# Mutating an antibody Fv against a DUF86 domain-containing protein

The target is a DUF86 domain-containing protein from Acidobacteriota: MAREELYLQDIIEAANTIEHFLKDVSKEEFLASELLRSAVLHKLTIIGEAAARISNDLKSCYPNVE

The starting Fv, numbered sequentially along each chain: VH: EVQLVESGGGLVKPGGSLRLSCAASGYTSGTGFMHWVRQAPGKGLEWIGYIYPSSGATHYNEKFKTRFTISVDKAKNSAYLQMNSLRAEDTAVYYCTRESLDYSALAYWGQGTLVTVSS VL: DIQMTQSPSSLSASVGDRVTITCRASEDIYRKLAWYQQKPGKVPKLLIYDASNLETGVPSRFSGTGSGTDYTLTISSLQPEDVATYFCQQSYSDSWTFGQGTKLEIK

In silico complex, binder last:
Amino acid sequence: MAREELYLQDIIEAANTIEHFLKDVSKEEFLASELLRSAVLHKLTIIGEAAARISNDLKSCYPNVE
Amino acid sequence: EVQLVESGGGLVKPGGSLRLSCAASGYTSGTGFMHWVRQAPGKGLEWIGYIYPSSGATHYNEKFKTRFTISVDKAKNSAYLQMNSLRAEDTAVYYCTRESLDYSALAYWGQGTLVTVSS
Amino acid sequence: DIQMTQSPSSLSASVGDRVTITCRASEDIYRKLAWYQQKPGKVPKLLIYDASNLETGVPSRFSGTGSGTDYTLTISSLQPEDVATYFCQQSYSDSWTFGQGTKLEIK
């Protein structure tokens, strides 16, 4: 499996998990739950890290492209 | 402050098996590739393979693919190298290593564990 | 597999000298090249990633350059603590490969 596909799989899985965590959850319930906010933040961190790896791989292959 | 500690090295007879462990601490994200690299006494570095702990996906140097297996236990933040059908030429220091989050290079190295294959 | 060939295999230089070590890949590796330093009796340490980027904590006398198949590690003013074997390594292909190493000694 290409390494970019592994990063994308992490993004998809984290996004699906966030969607599951927030199913039938109101804005008020979300804001009131430190546990739920921490769990969602953790998954957003995974998404951000995987996305950064894809971006950095592209930059290193094409150092003259801005 | 990722720290990697290998263990499980030792003396083994030809044809034997050994499992090396790599315990990681200080960083618990499952998003970085983990690699095994070895160095025979007085020789250079030889890449064995990697694992992506999140999915368990692996890729191996073809030289080792039939005898060596890399695995992870995410709950223990540990990686393993199972070595089978060991030969004298497998005598080396075995390092576990980890890539940086930001680039594809081996930023973190354990201290290594020595495997000696001898009669 | 992509073969990585280092030159020279060993060299001896004086403190203060400019030292250059080269690494040639058997095919284009698109700057996916790292340099490692291994001091006697120690584990390898990353110096340079993506051909030219200095790892955090690496002295500025170390630099990397190159593209395509040809890459260079330079030490602008050799220090006594730079006695080591230096390895290049490509991460472009799925199968990573190291150069054979360059042993650097101080006269």

All structures and binding effects here are predicted by computation, not measured in a laboratory.

## VH Phe33Met

Problem: Would VH Phe33Met improve the starting design, our current lead?

Solution: Probably not; it looks unchanged. In CDR-H1, Phe33 rests against target Arg3, Leu6 and Tyr7. Methionine gives up Leu6 but keeps the others, and VH Tyr50 now meets Arg3, perhaps compensating.

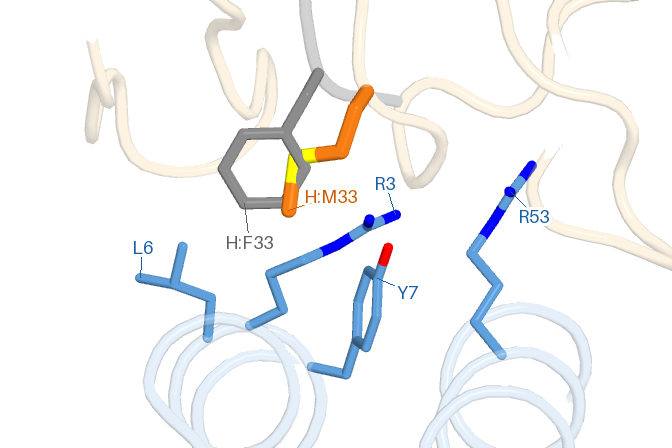
VH Phe33Met with target Arg3, Leu6, Tyr7 and Arg53 (old side chain gray, new orange, target residues blue). The close-ups each come from a single predicted structure, whose polar contacts are dashed; the discussion ignores those that don't recur across predictions.

## VH Phe33Glu

Problem: Will VH Phe33Glu let the binder engage more strongly?

Solution: No, about as strongly, by prediction. Glutamate forms salt bridges with target Arg3 and Arg53, and packs against and hydrogen-bonds to Tyr7. But the pose shifts, and VH Thr31 and Asp102 lose hydrogen bonds, which may cancel the gains.

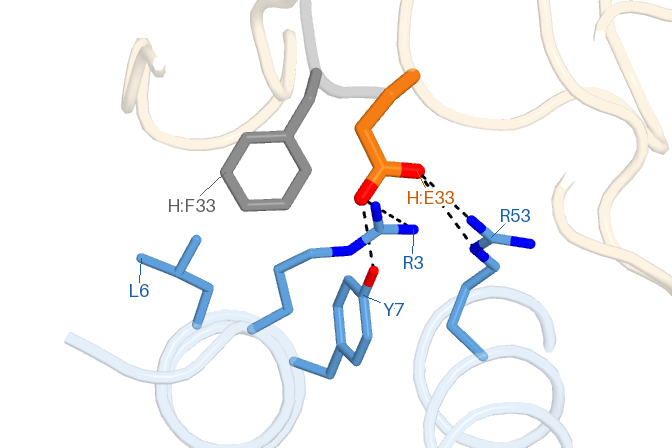
VH Phe33Glu with target Arg3, Leu6, Tyr7 and Arg53.

## VH Tyr52Arg

Problem: How does the VH Tyr52Arg candidate bind compared with the current lead?

Solution: It is predicted to bind more weakly. Tyr52, in CDR-H2, lies against target Leu6, Tyr7 and Asp10 and hydrogen-bonds to Asp10. Arginine yields no reliable pose, so the cause is uncertain.

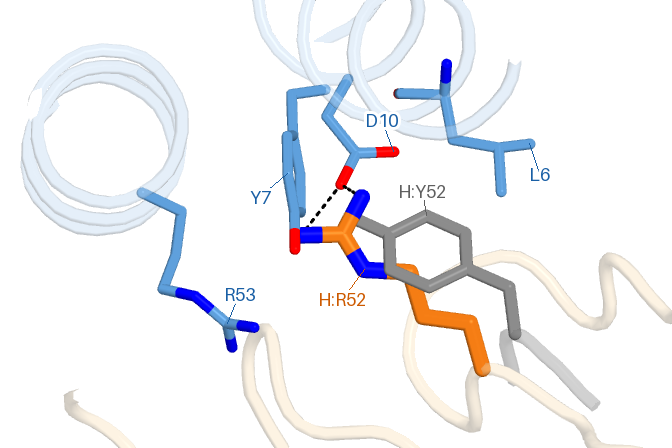
VH Tyr52Arg with target Leu6, Tyr7, Asp10 and Arg53.

## VH Gly32Glu

Problem: Would VH Gly32Glu make the binder better?

Solution: Probably not; it looks no different. This CDR-H1 glycine only grazes target Arg53. Glutamate brings negative charge near target Glu49, and VL Arg31 leaves target Pro63, with little apparent cost.

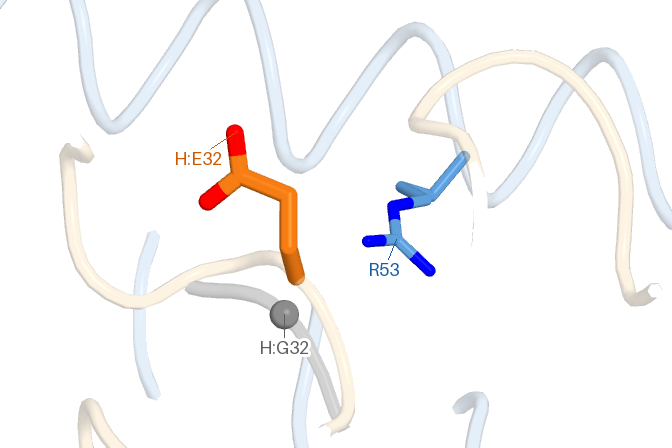
VH Gly32Glu with target Arg53.

## VL Asp50Ser

Problem: Will VL Asp50Ser strengthen engagement?

Solution: No, predicted strength stays about the same. Asp50, in CDR-L2, sits against target Ser60, which serine hardly reaches. That contact seems to matter little.

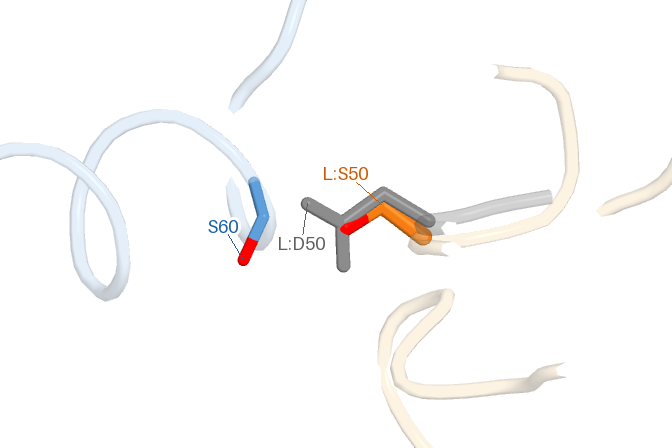
VL Asp50Ser with target Ser60.

## VH Phe33His

Problem: Describe how the VH Phe33His candidate binds relative to the current lead.

Solution: Modelled binding is weaker. Histidine replaces the ring lying against target Arg3, Leu6 and Tyr7, and no dependable pose emerges. Polarity alone cannot explain this, since glutamate is tolerated.

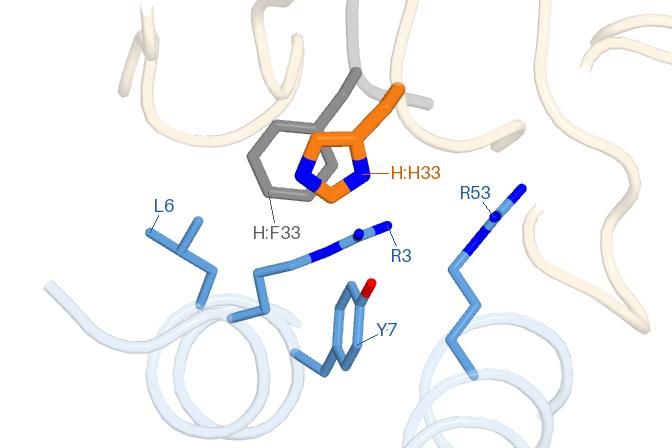
VH Phe33His with target Arg3, Leu6, Tyr7 and Arg53.

## VH Ser55Arg

Problem: Would VH Ser55Arg improve the binder?

Solution: Probably, yes. Ser55, in CDR-H2, merely brushes target Leu6 and Gln9. Arginine packs against both and forms salt bridges with target Asp10 and Glu13. Its reach and positive charge apparently outweigh VL Arg31 losing target Pro63. This candidate becomes the current lead.

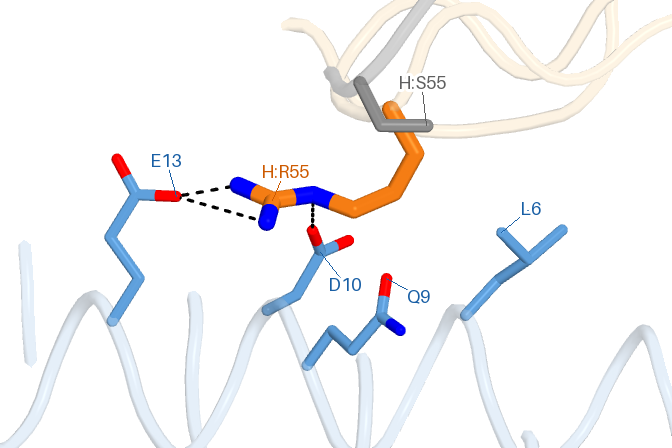
VH Ser55Arg with target Leu6, Gln9, Asp10 and Glu13.

## VH Asp102Lys

Problem: Will VH Asp102Lys let the binder hold the target more strongly?

Solution: No, about as strongly, in the model. This CDR-H3 residue keeps its backbone hydrogen bond to target Asn56, which may explain why reversing its charge matters little. New bonds from VH Glu99 and Ser104 to target Arg53 bring no clear benefit.

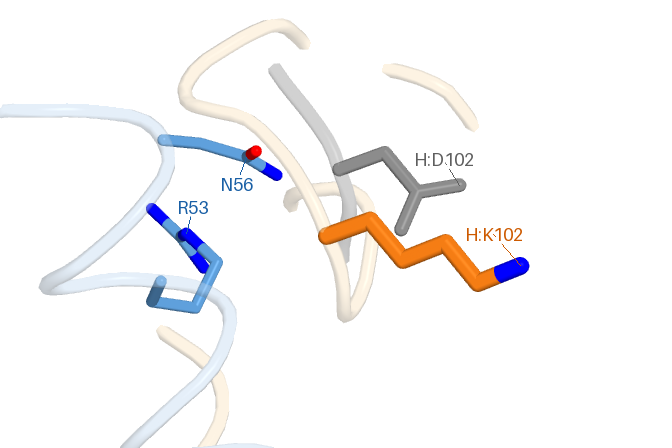
VH Asp102Lys with target Arg53 and Asn56.

## VH Gly32Val

Problem: How does the VH Gly32Val candidate compare with the current lead?

Solution: It is predicted to bind more tightly. Valine, like glycine, only grazes target Arg53, so direct contact does not explain the gain. VH Tyr27 gains a hydrogen bond to target Glu49, while VH Leu101 loses its packing there. Branched valine may help shape CDR-H1. This is now the current lead.

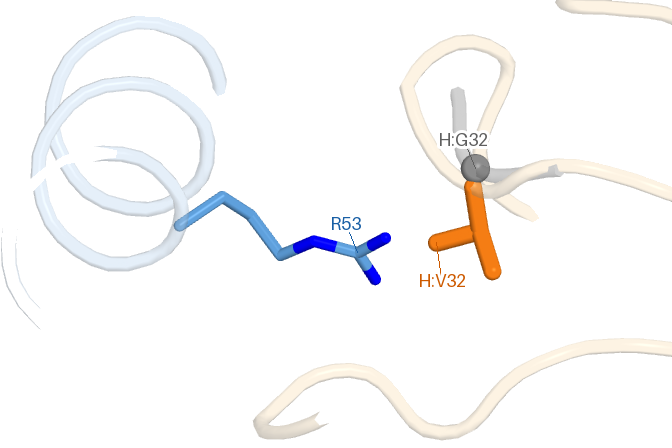
VH Gly32Val with target Arg53.

## VH Leu101Ile

Problem: Would VH Leu101Ile make the binder better?

Solution: Probably not; it looks unchanged. Leu101, in CDR-H3, now only skims target Glu49 and Arg53. Isoleucine settles against Arg53, seemingly too small a change to matter.

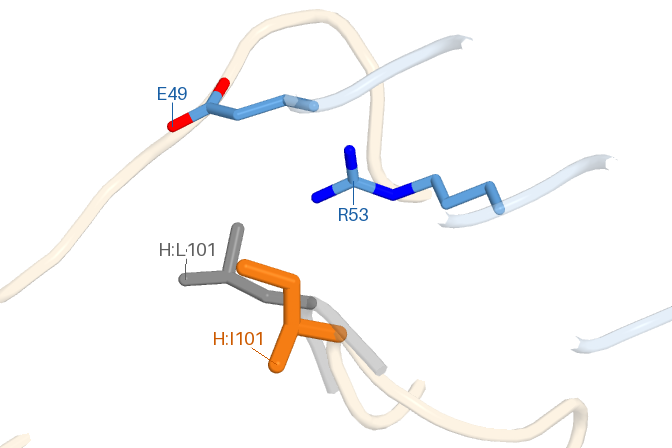
VH Leu101Ile with target Glu49 and Arg53.

## VH Thr31Gly

Problem: Will VH Thr31Gly strengthen engagement?

Solution: No, the predicted strength is similar. Thr31, in CDR-H1, hydrogen-bonds to target Glu49. With glycine, both that bond and VH Ser29's bond to Glu49 vanish, while the backbone bonds to target Arg53. Threonine's hydroxyl appears dispensable.

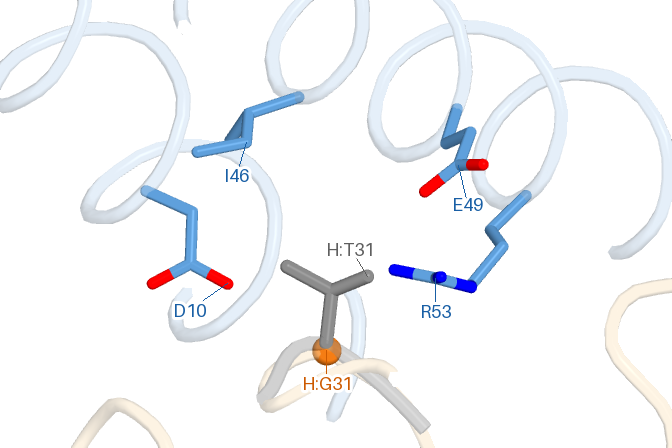
VH Thr31Gly with target Asp10, Ile46, Glu49 and Arg53.

## VH Phe33Pro

Problem: Describe how the VH Phe33Pro candidate binds relative to the current lead.

Solution: It is expected to bind more weakly. Proline abandons target Leu6 and Tyr7 and scarcely reaches Arg3 and Arg53. New contacts from VH Tyr50 and Ser104 do not rescue it. Methionine and glutamate both retain Arg3 and Tyr7, suggesting that reaching this pair matters.

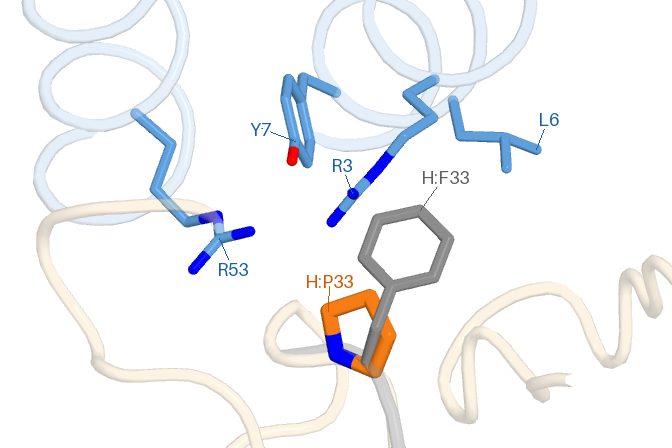
VH Phe33Pro with target Arg3, Leu6, Tyr7 and Arg53.

## VH Leu101Glu

Problem: Would VH Leu101Glu improve the binder?

Solution: Probably not; it looks much the same. Leucine's faint contacts with target Glu49 and Arg53 give way to a backbone hydrogen bond to Arg53. No salt bridge forms, so the charge seems to go unused.

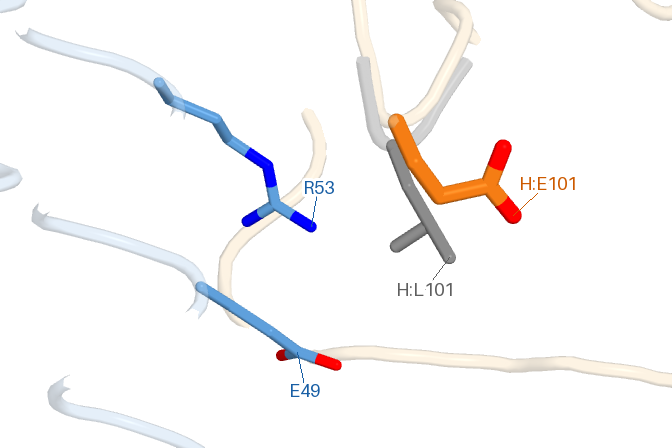
VH Leu101Glu with target Glu49 and Arg53.

## VH Arg55Gly

Problem: Will VH Arg55Gly let the binder engage more strongly?

Solution: No, less strongly, by prediction. Arg55 lies along target Leu6, Gln9 and Asp10, hydrogen-bonds to Gln9's backbone, and pairs with the charges of Asp10 and Glu13. Glycine keeps no lasting contact, supporting the value of a long, positive side chain here.

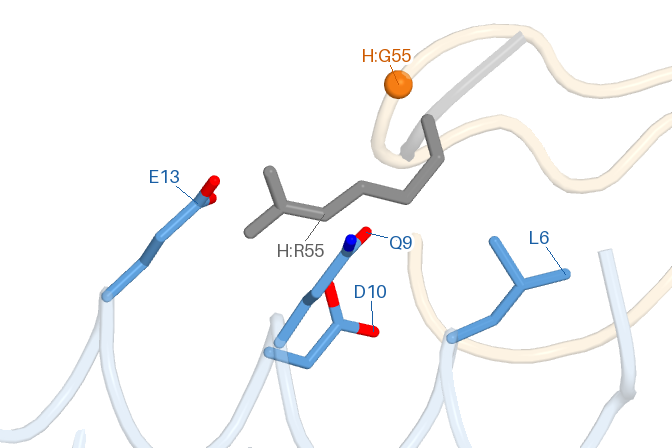
VH Arg55Gly with target Leu6, Gln9, Asp10 and Glu13.

## VH Tyr52Arg with Val32 and Arg55 present

Problem: How does VH Tyr52Arg affect binding in the current lead?

Solution: Predicted binding is far weaker, and again no trustworthy pose appears. Although arginine could in principle pair with target Asp10, it apparently cannot replace a ring that covers target Leu6 and Tyr7 while also hydrogen-bonding to Asp10.

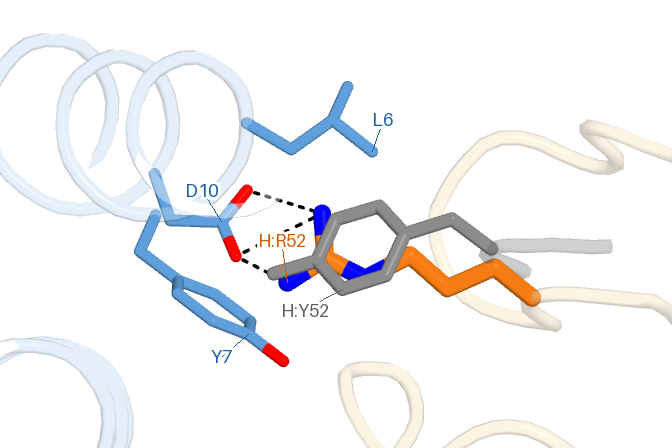
VH Tyr52Arg with target Leu6, Tyr7 and Asp10.

## VL Asp50Glu

Problem: Would VL Asp50Glu make the binder better?

Solution: Probably not; it looks unchanged. Glutamate keeps the charge but loosens the contact with target Ser60. As with serine, the position seems forgiving.

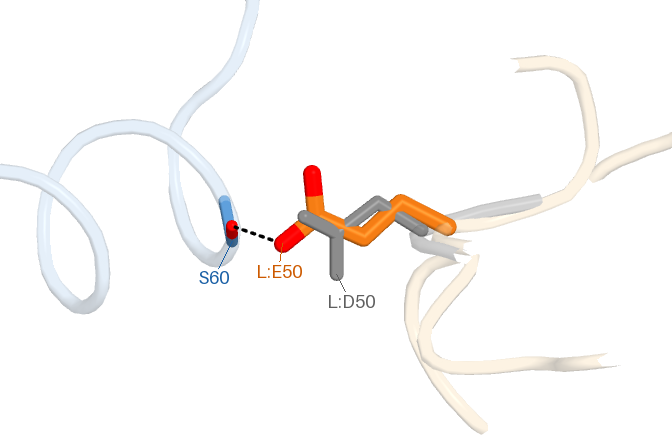
VL Asp50Glu with target Ser60.

## VH Thr31Val

Problem: Will VH Thr31Val strengthen engagement?

Solution: Yes, stronger binding is predicted. Swapping hydroxyl for methyl trades the hydrogen bond to target Glu49 for packing against target Asp10, Glu49 and Ala50. VH Tyr27 and Leu101 also close onto Glu49. Since glycine sheds the hydroxyl without benefit, the added packing is the likely cause. This candidate becomes the current lead.

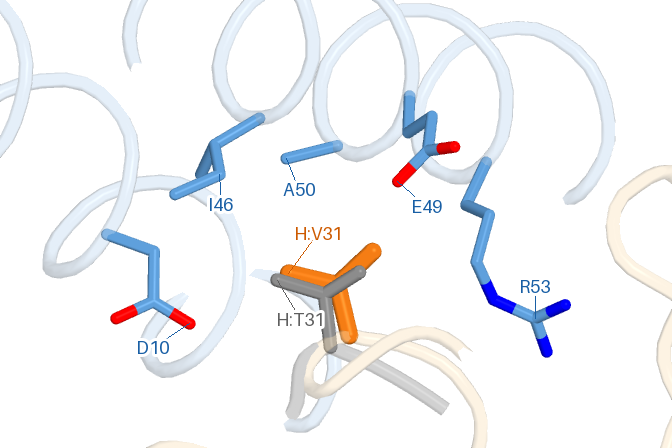
VH Thr31Val with target Asp10, Ile46, Glu49, Ala50 and Arg53.

## The resulting design

The best design carries VH Thr31Val, Gly32Val and Ser55Arg: VH: EVQLVESGGGLVKPGGSLRLSCAASGYTSGVVFMHWVRQAPGKGLEWIGYIYPSRGATHYNEKFKTRFTISVDKAKNSAYLQMNSLRAEDTAVYYCTRESLDYSALAYWGQGTLVTVSS VL: DIQMTQSPSSLSASVGDRVTITCRASEDIYRKLAWYQQKPGKVPKLLIYDASNLETGVPSRFSGTGSGTDYTLTISSLQPEDVATYFCQQSYSDSWTFGQGTKLEIK

It is predicted to bind far better than the starting Fv, with moderate confidence in the modelled interface.

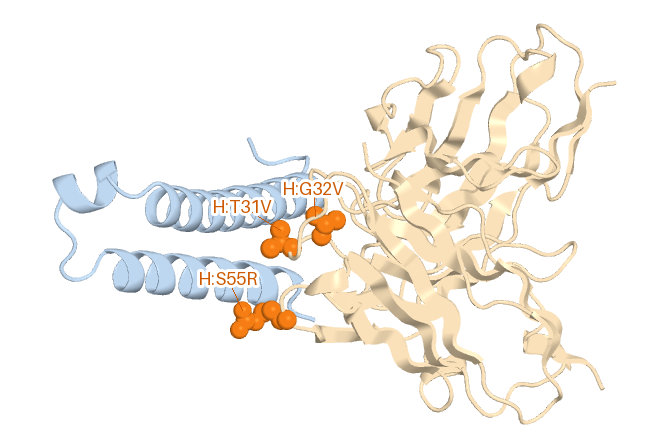
The final complex, with the target pale blue, the binder pale orange and the mutated side chains as orange spheres.

## What this target wants from a binder

The predictions favor a firm hold on the target helix running through Arg3, Leu6, Tyr7, Asp10 and Glu13. That means tyrosine at VH 52 for packing and a hydrogen bond, arginine at VH 55 for the acidic pair, and a VH 33 side chain that reaches Arg3 and Tyr7, as phenylalanine does. Near target Glu49, Ala50 and Arg53, they favor valine at VH 31 for nonpolar packing and at VH 32, possibly for loop shape.

VH Glu99 and VL Lys32 add modelled salt bridges, to target Arg3 and Arg53 and to target Asp57 respectively, though neither is varied. VH 101, VH 102 and VL 50 tolerate the substitutions tried. The predictions argue against arginine at VH 52, histidine or proline at VH 33, and stripping the side chain from VH 55.